Engineer: What is the target?

Analyst: A PTS EIIA type-2 domain-containing protein from Enterococcus, possibly just one domain of it. The site combines helix, strand and loop surfaces, with hydrophobic side chains among polar and charged ones.

Engineer: The target sequence is: MELISKELIDLNQSCSSKQEVFEQAAAIAFQHGRITDQEKVVEGLFQREAQTSTGMIDGFAIPHTQNEAVKVPSIIILRNAADIEWETMDDSNVRFVLAILIPKQAENNLHLKILSAISRKLMDERYRKFLLAAESRTEVVDLLEGIS

The starting nanobody is: QVQLVESGGGSVQAGGSLRLSCAASGRTSGIEAMAWFRQAPGKERENVAVIDLRSNSTYYAESVKGRFTISRDNAKNTVYLQMNSLKPEDTAVYYCAAGMILSWDDEPVLMPFYWGQGTQVTVSS

In silico complex, binder last:
Amino acid sequence: MELISKELIDLNQSCSSKQEVFEQAAAIAFQHGRITDQEKVVEGLFQREAQTSTGMIDGFAIPHTQNEAVKVPSIIILRNAADIEWETMDDSNVRFVLAILIPKQAENNLHLKILSAISRKLMDERYRKFLLAAESRTEVVDLLEGIS
Amino acid sequence: QVQLVESGGGSVQAGGSLRLSCAASGRTSGIEAMAWFRQAPGKERENVAVIDLRSNSTYYAESVKGRFTISRDNAKNTVYLQMNSLKPEDTAVYYCAAGMILSWDDEPVLMPFYWGQGTQVTVSS
Repeated sequence: MELISKELIDLNQSCSSKQEVFEQAAAIAFQHGRITDQEKVVEGLFQREAQTSTGMIDGFAIPHTQNEAVKVPSIIILRNAADIEWETMDDSNVRFVLAILIPKQAENNLHLKILSAISRKLMDERYRKFLLAAESRTEVVDLLEGIS
Repeated sequence: QVQLVESGGGSVQAGGSLRLSCAASGRTSGIEAMAWFRQAPGKERENVAVIDLRSNSTYYAESVKGRFTISRDNAKNTVYLQMNSLKPEDTAVYYCAAGMILSWDDEPVLMPFYWGQGTQVTVSS
């Protein structure tokens, strides 16, 4: 199973809160056989978020959890129709979410490798603009090529 | 927007010391970490030290452990890099950076959204 795939991408979400974003990300992951327990994944995302906010700049957030309920490393991608209130580096509200789900028994430093690769892509303003403007899930997969 | 201004660079003999400063100004309330990077001629820019502004936890590259110390002024958004026992291989442009930290395991995953202009450090043998 691939880290990033079209089945894990929804570019037309209508979540109204961080809670709903986490619930939707877990529901998608569960529907596609990536996790065994939606509540544990949502709890893990909030536990990580409570340490420091994962809200970035320009409307992006990268919530993440290394979690016992995750079977397969997965990035769930949600683009929301409306702004979501989220503590961010630039006081922007969030529109684009990459939820990164990592098994607890993954190889050493897998979460660091994935987070590092995502961060390098998202540091490039051009990629952020392309992701926000993407018209298809295939386009999103292509933009994030090479992360796995 | 955040602006970062480095100071304290210069030339020094091997075995000497320098202290770099980085002052952050502008919208600084969302900054989680500040860091020092360096870039020697012909080499890639590399992280040297990171400080978490909320916990004061620090991280150092292996090549500088025991010689360099990152610290901050709690009353101001200023960080310092104390560089002792300098070697010719420490010669580089040193950059201050600021941003967010994604992971606190063995090694932080830093997203340095804001950068200073850099300050030259030259260590002669």

How do they meet?

Analyst: Numbering each chain sequentially, the binder's CDR3 lies against target residues including M56, I62, L115 and M123, while its CDR1 residue R27 forms a salt bridge with target D91. All structures and binding effects here are computed, not measured. Each round edits the incumbent, the best design so far, and is compared with it.

Engineer: What does L102V do in CDR3?

Analyst: It ranks far worse. Binder L102 packs against target I62 and L115, whereas the valine variant has no reliable pose. Valine may be too short to fill that space, though no new contacts are available to check. The starting design stays.

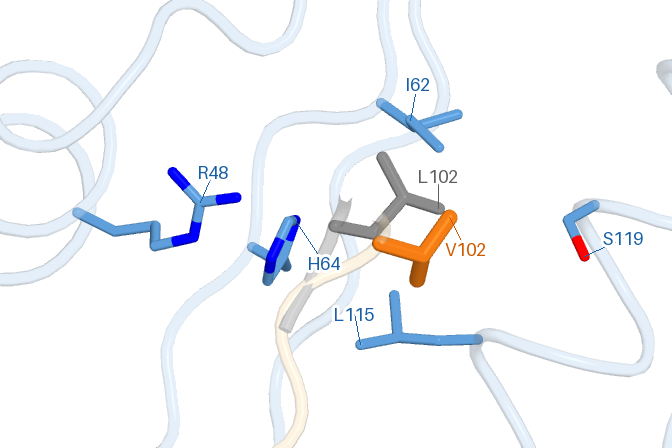
L102V laid onto the earlier pose near target R48, I62, H64, L115 and S119, with the old side chain gray, the new one orange and target residues blue. The close-ups each come from a single predicted structure, whose polar contacts are dashed; the discussion ignores those that don't recur across predictions.

Engineer: And E32T, in CDR1?

Analyst: It outperforms the incumbent in silico and is carried forward. The glutamate only grazes target T52 and S53, and threonine makes no lasting contact. No new interaction explains the gain; perhaps it helps to remove a charge that has no partner.

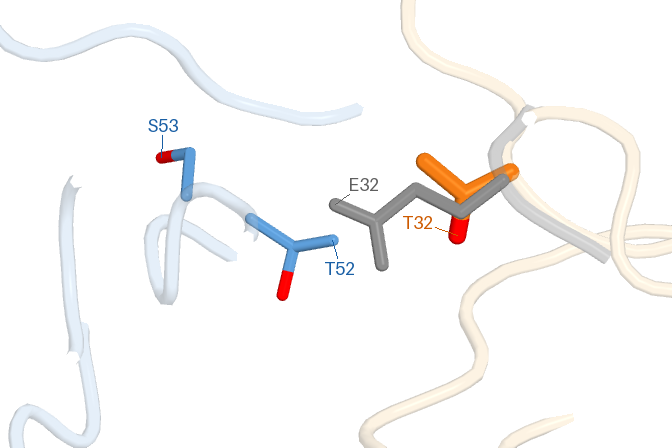
E32T beside target T52 and S53.

Engineer: How does G30K/S103E fare?

Analyst: The predicted effect is negative, so neither edit is kept. In CDR1, G30 only brushes target M89, while lysine packs against it, hydrogen-bonds to the T88 backbone and forms a salt bridge with D91. In CDR3, position 103 trades faint contact with target R48 and Q51 for a backbone hydrogen bond to R48. Binder M111, however, loses target M123. Added bonds do not guarantee a better design, and neither edit can be blamed alone.

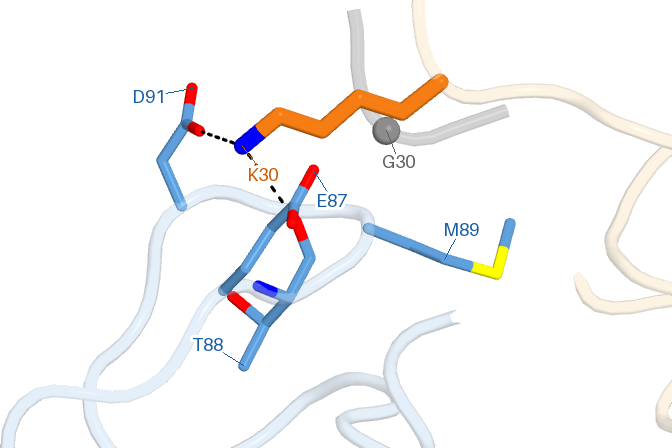
G30K with target E87, T88, M89 and D91.

Engineer: What about M100A/S103E, both in CDR3?

Analyst: The modelled interface improves, making this the incumbent. Binder M100 packs against target M56 and M89; alanine just skims M89, and E103 only brushes target R48 and H64. Further along the loop, L110 gains a backbone hydrogen bond to target S119, M111 gains target L115 and F113 gains target L122, although both leave M123. A smaller residue at 100 may let the loop settle differently, but the credit belongs to the pair.

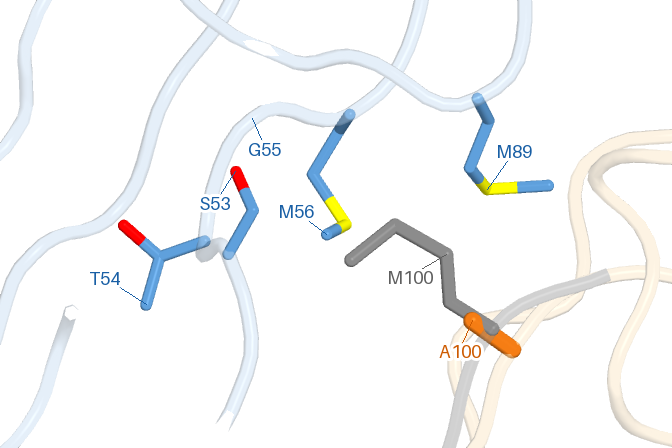
M100A near target S53, T54, G55, M56 and M89.

Engineer: What happens with L102Q?

Analyst: It is expected to reduce affinity and is dropped. Leucine now rests against target M56, I62 and L115. Glutamine keeps only I62 of these and hydrogen-bonds to target R48 and the S53 backbone, while binder V109 gains target S116. Those gains apparently do not repay putting a polar amide on a hydrophobic patch.

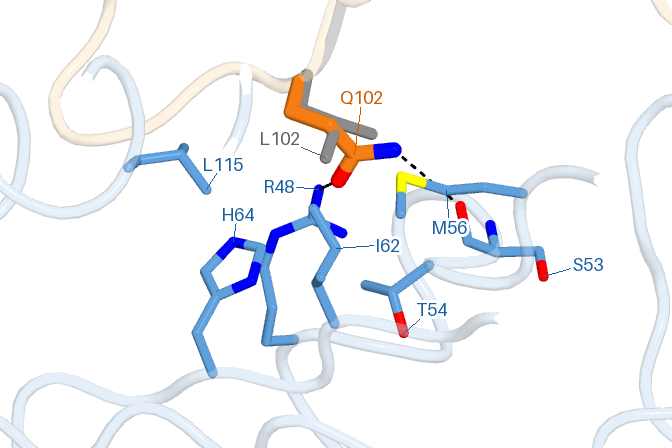
L102Q among target R48, S53, M56, I62 and L115.

Engineer: And Y114Q, at the end of CDR3?

Analyst: It underperforms badly in silico, and the incumbent stands. The tyrosine only lightly contacts target I57, M89 and D90, yet with glutamine no dependable pose emerges. Such faint contacts hardly explain that, so the ring may be supporting the binder's own loop.

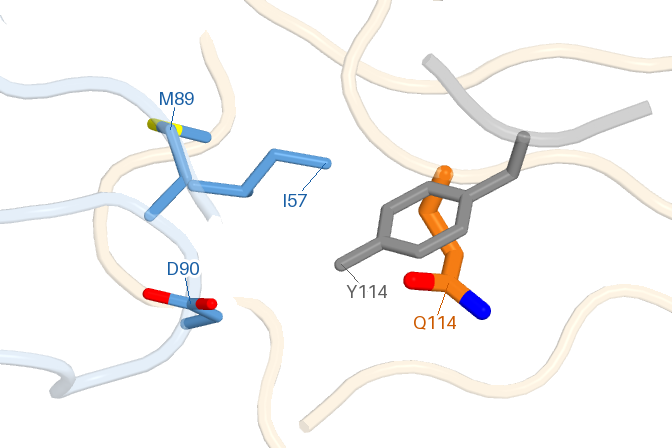
Y114Q beside target I57, M89 and D90.

Engineer: How does W104H/E107W do in CDR3?

Analyst: The modelled interface deteriorates sharply, and both edits are discarded. Binder W104 packs against the target's strand residues H64, T65, Q66, I100 and I102 and its helix residues H111 and L115; binder E107 leans on target L112. Neither replacement holds a steady contact, and binder M111 loses L115. Binder L102 and E103 gain polar interactions with target R48, and E103 also with H64, without rescuing it. Losing the tryptophan's broad surface is a plausible cause, though it is not isolated.

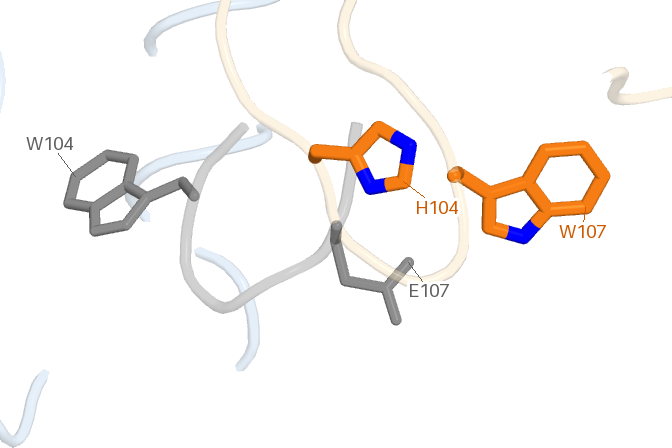
W104H/E107W with the old binder laid onto the new pose and no target residue close enough to draw.

Engineer: What comes of G30K/L102I?

Analyst: The pair is expected to enhance affinity and becomes the incumbent. Lysine again replaces glycine's glancing contact with packing against target M89, a hydrogen bond to the T88 backbone and a salt bridge to D91, so it suits that acidic loop chemically. Isoleucine, the same size as leucine, preserves the packing against target M56, I62 and L115. Because G30K also appears in a pair that ranks worse, its contribution remains uncertain.

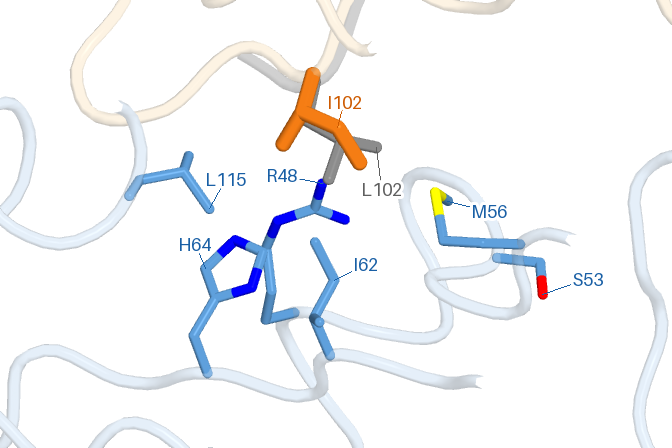
L102I among target R48, M56, I62, H64 and L115.

Engineer: And G99N, at the start of CDR3?

Analyst: The predicted effect is strongly negative, so glycine stays. Both residues merely graze target M89, which leaves the result unexplained by contacts. The loop may need glycine's small size or backbone freedom.

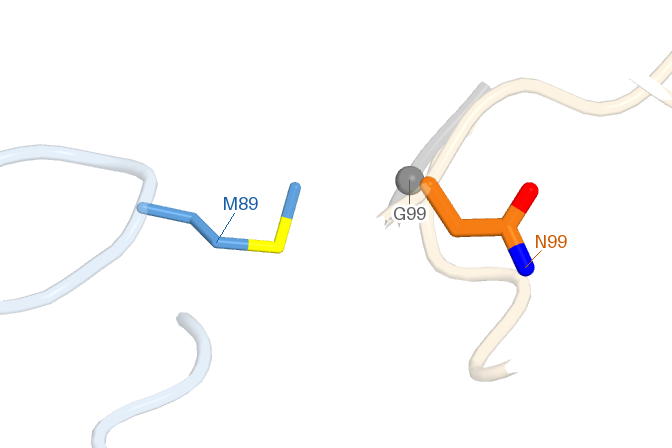
G99N next to target M89.

Engineer: What does V109G do in that loop?

Analyst: It ranks far worse and is rejected. Valine sits against target L115 and S116; glycine makes no stable contact, and the pose shifts. Binder A100 loses target M89, binder I102 loses target M56, and binder W104 loses target I100. The valine probably helps seat the whole loop on the helix.

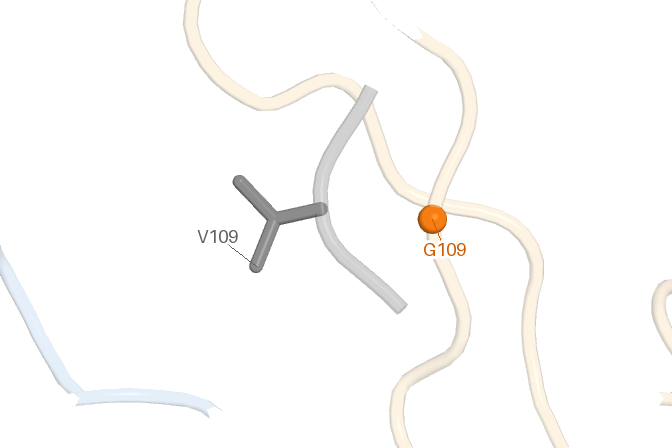
V109G with the old binder laid onto the new pose and no target residue near enough to show.

Engineer: How about R27K/L110N?

Analyst: It ranks about the same, so the incumbent remains. Lysine loses R27's packing and salt bridge with target D91, and binder M111 loses target L115. Asparagine retains the hydrogen bond to target S119, which comes from the binder's backbone. Binder K30, also paired with D91 in the incumbent, may make the arginine dispensable.

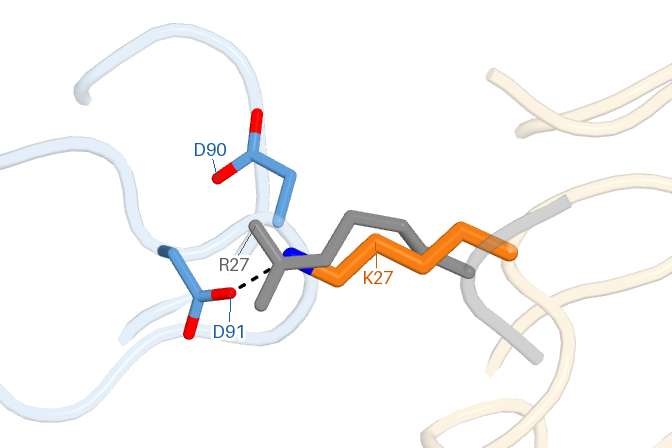
R27K near target D90 and D91.

Engineer: And I102F/Y114W?

Analyst: That underperforms by a wide margin in silico and is dropped. Phenylalanine keeps target I62 but exchanges M56 and L115 for T54, suggesting the ring fits poorly. Tryptophan turns the tyrosine's light contacts into packing against target I57 and M89, but neighboring binder F113 loses target L122. Either larger side chain could be responsible.

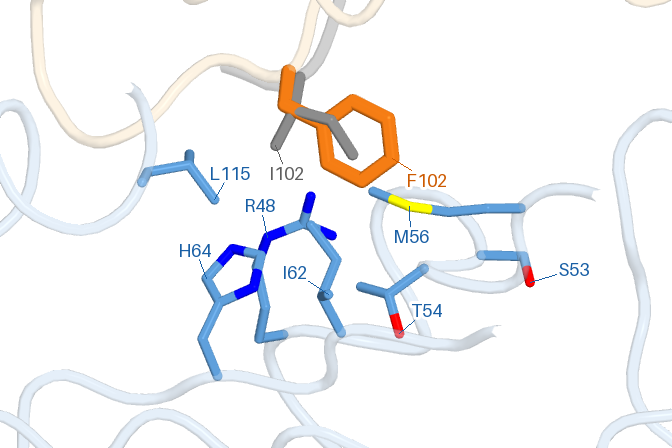
I102F among target S53, T54, M56, I62 and L115.

Engineer: What is the outcome of Y114L?

Analyst: It is expected to reduce affinity greatly, so tyrosine stays. Leucine keeps none of its light contacts. Binder V109 gains target L112, but binder W104, D105 and F113 lose target I100, H111 and M56 respectively. Hydrophobicity alone seems insufficient; these scattered losses fit the idea that tyrosine organizes CDR3.

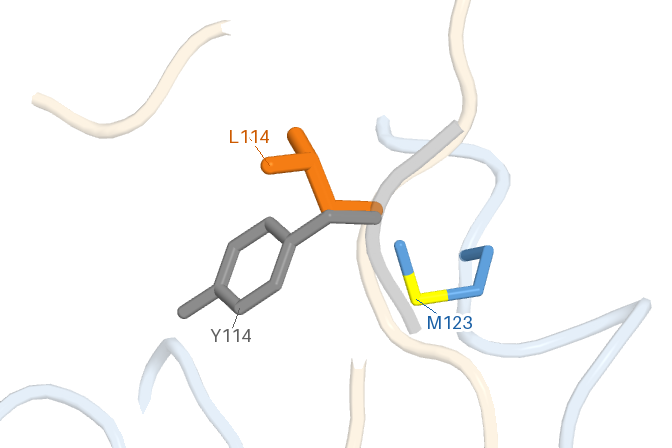
Y114L with the old binder laid onto the new pose and target M123 shown.

Engineer: How does D105N/P112F fare in CDR3?

Analyst: The modelled interface deteriorates severely, and neither edit is retained. Asparagine keeps the aspartate's packing against target H111 and adds hydrogen bonds to it and Q66. Phenylalanine contacts target M123, as proline does. But binder L110 loses its bond to target S119, and binder M111 loses target L115. Removing proline may loosen the loop, though the lost charge could also matter.

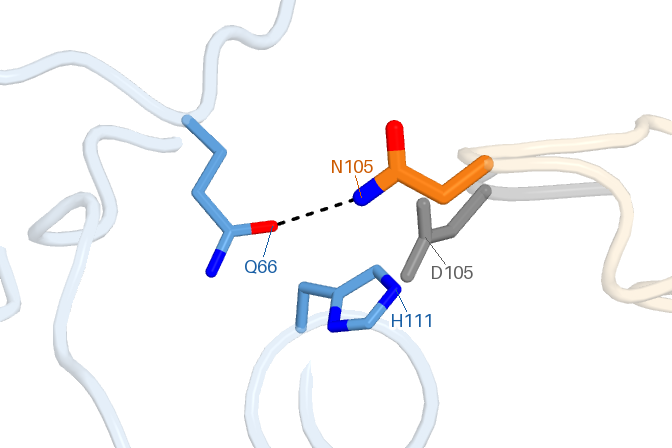
D105N with target Q66 and H111.

Engineer: And E103T/L110F?

Analyst: The predicted effect is negative, leaving the incumbent in place. Position 103 still just brushes target R48, and 110 keeps its backbone bond to target S119. Binder M111 loses target L115, but it also does so with R27K/L110N at no net cost, so the contacts offer no clear explanation.

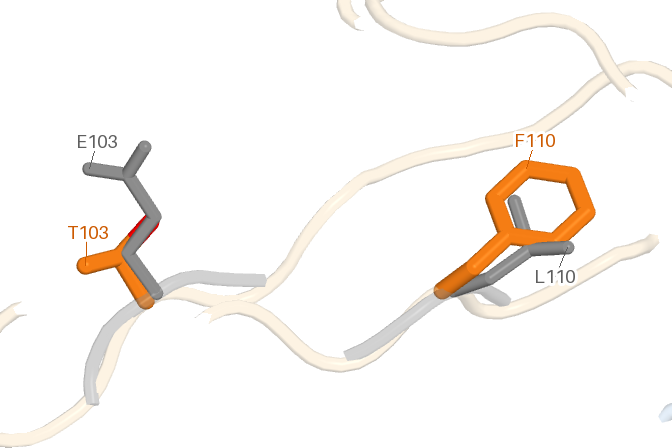
L110F/E103T, with no target residue close enough to draw.

Engineer: Which design is best overall?

Analyst: The one carrying G30K/E32T/M100A/L102I/S103E. It ranks far better than the start, with a confidently predicted interface. Its sequence is: QVQLVESGGGSVQAGGSLRLSCAASGRTSKITAMAWFRQAPGKERENVAVIDLRSNSTYYAESVKGRFTISRDNAKNTVYLQMNSLKPEDTAVYYCAAGAIIEWDDEPVLMPFYWGQGTQVTVSS

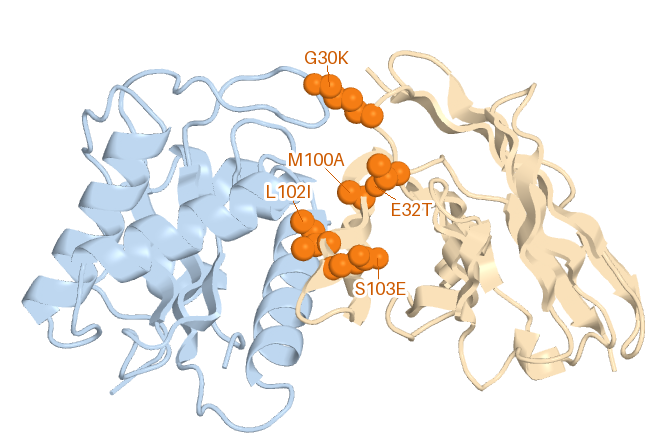
The final complex, with the target pale blue, the binder pale orange and side chains that differ from the start as orange spheres.

Engineer: So what does this target want from a binder?

Analyst: The predictions favor a largely hydrophobic CDR3. That means isoleucine or leucine at binder 102 against target M56, I62 and L115, tryptophan at 104 spanning strands and helix, and valine at 109 against target L115 and S116. Binder M111 and F113 extend the packing around target M56, while framework R45 and W115 reach target R120 and M123. In CDR1, the best design has threonine at 32 and positive side chains beside target D91. Alanine at 100, glutamate at 103 and lysine at 30 are supported only in combination.

The predictions also favor keeping binder G99 and Y114 despite their faint contacts and, less certainly, D105 and P112. They disfavor shrinking 109, making 102 shorter, polar or possibly aromatic, and trading hydrophobic packing for extra polar bonds.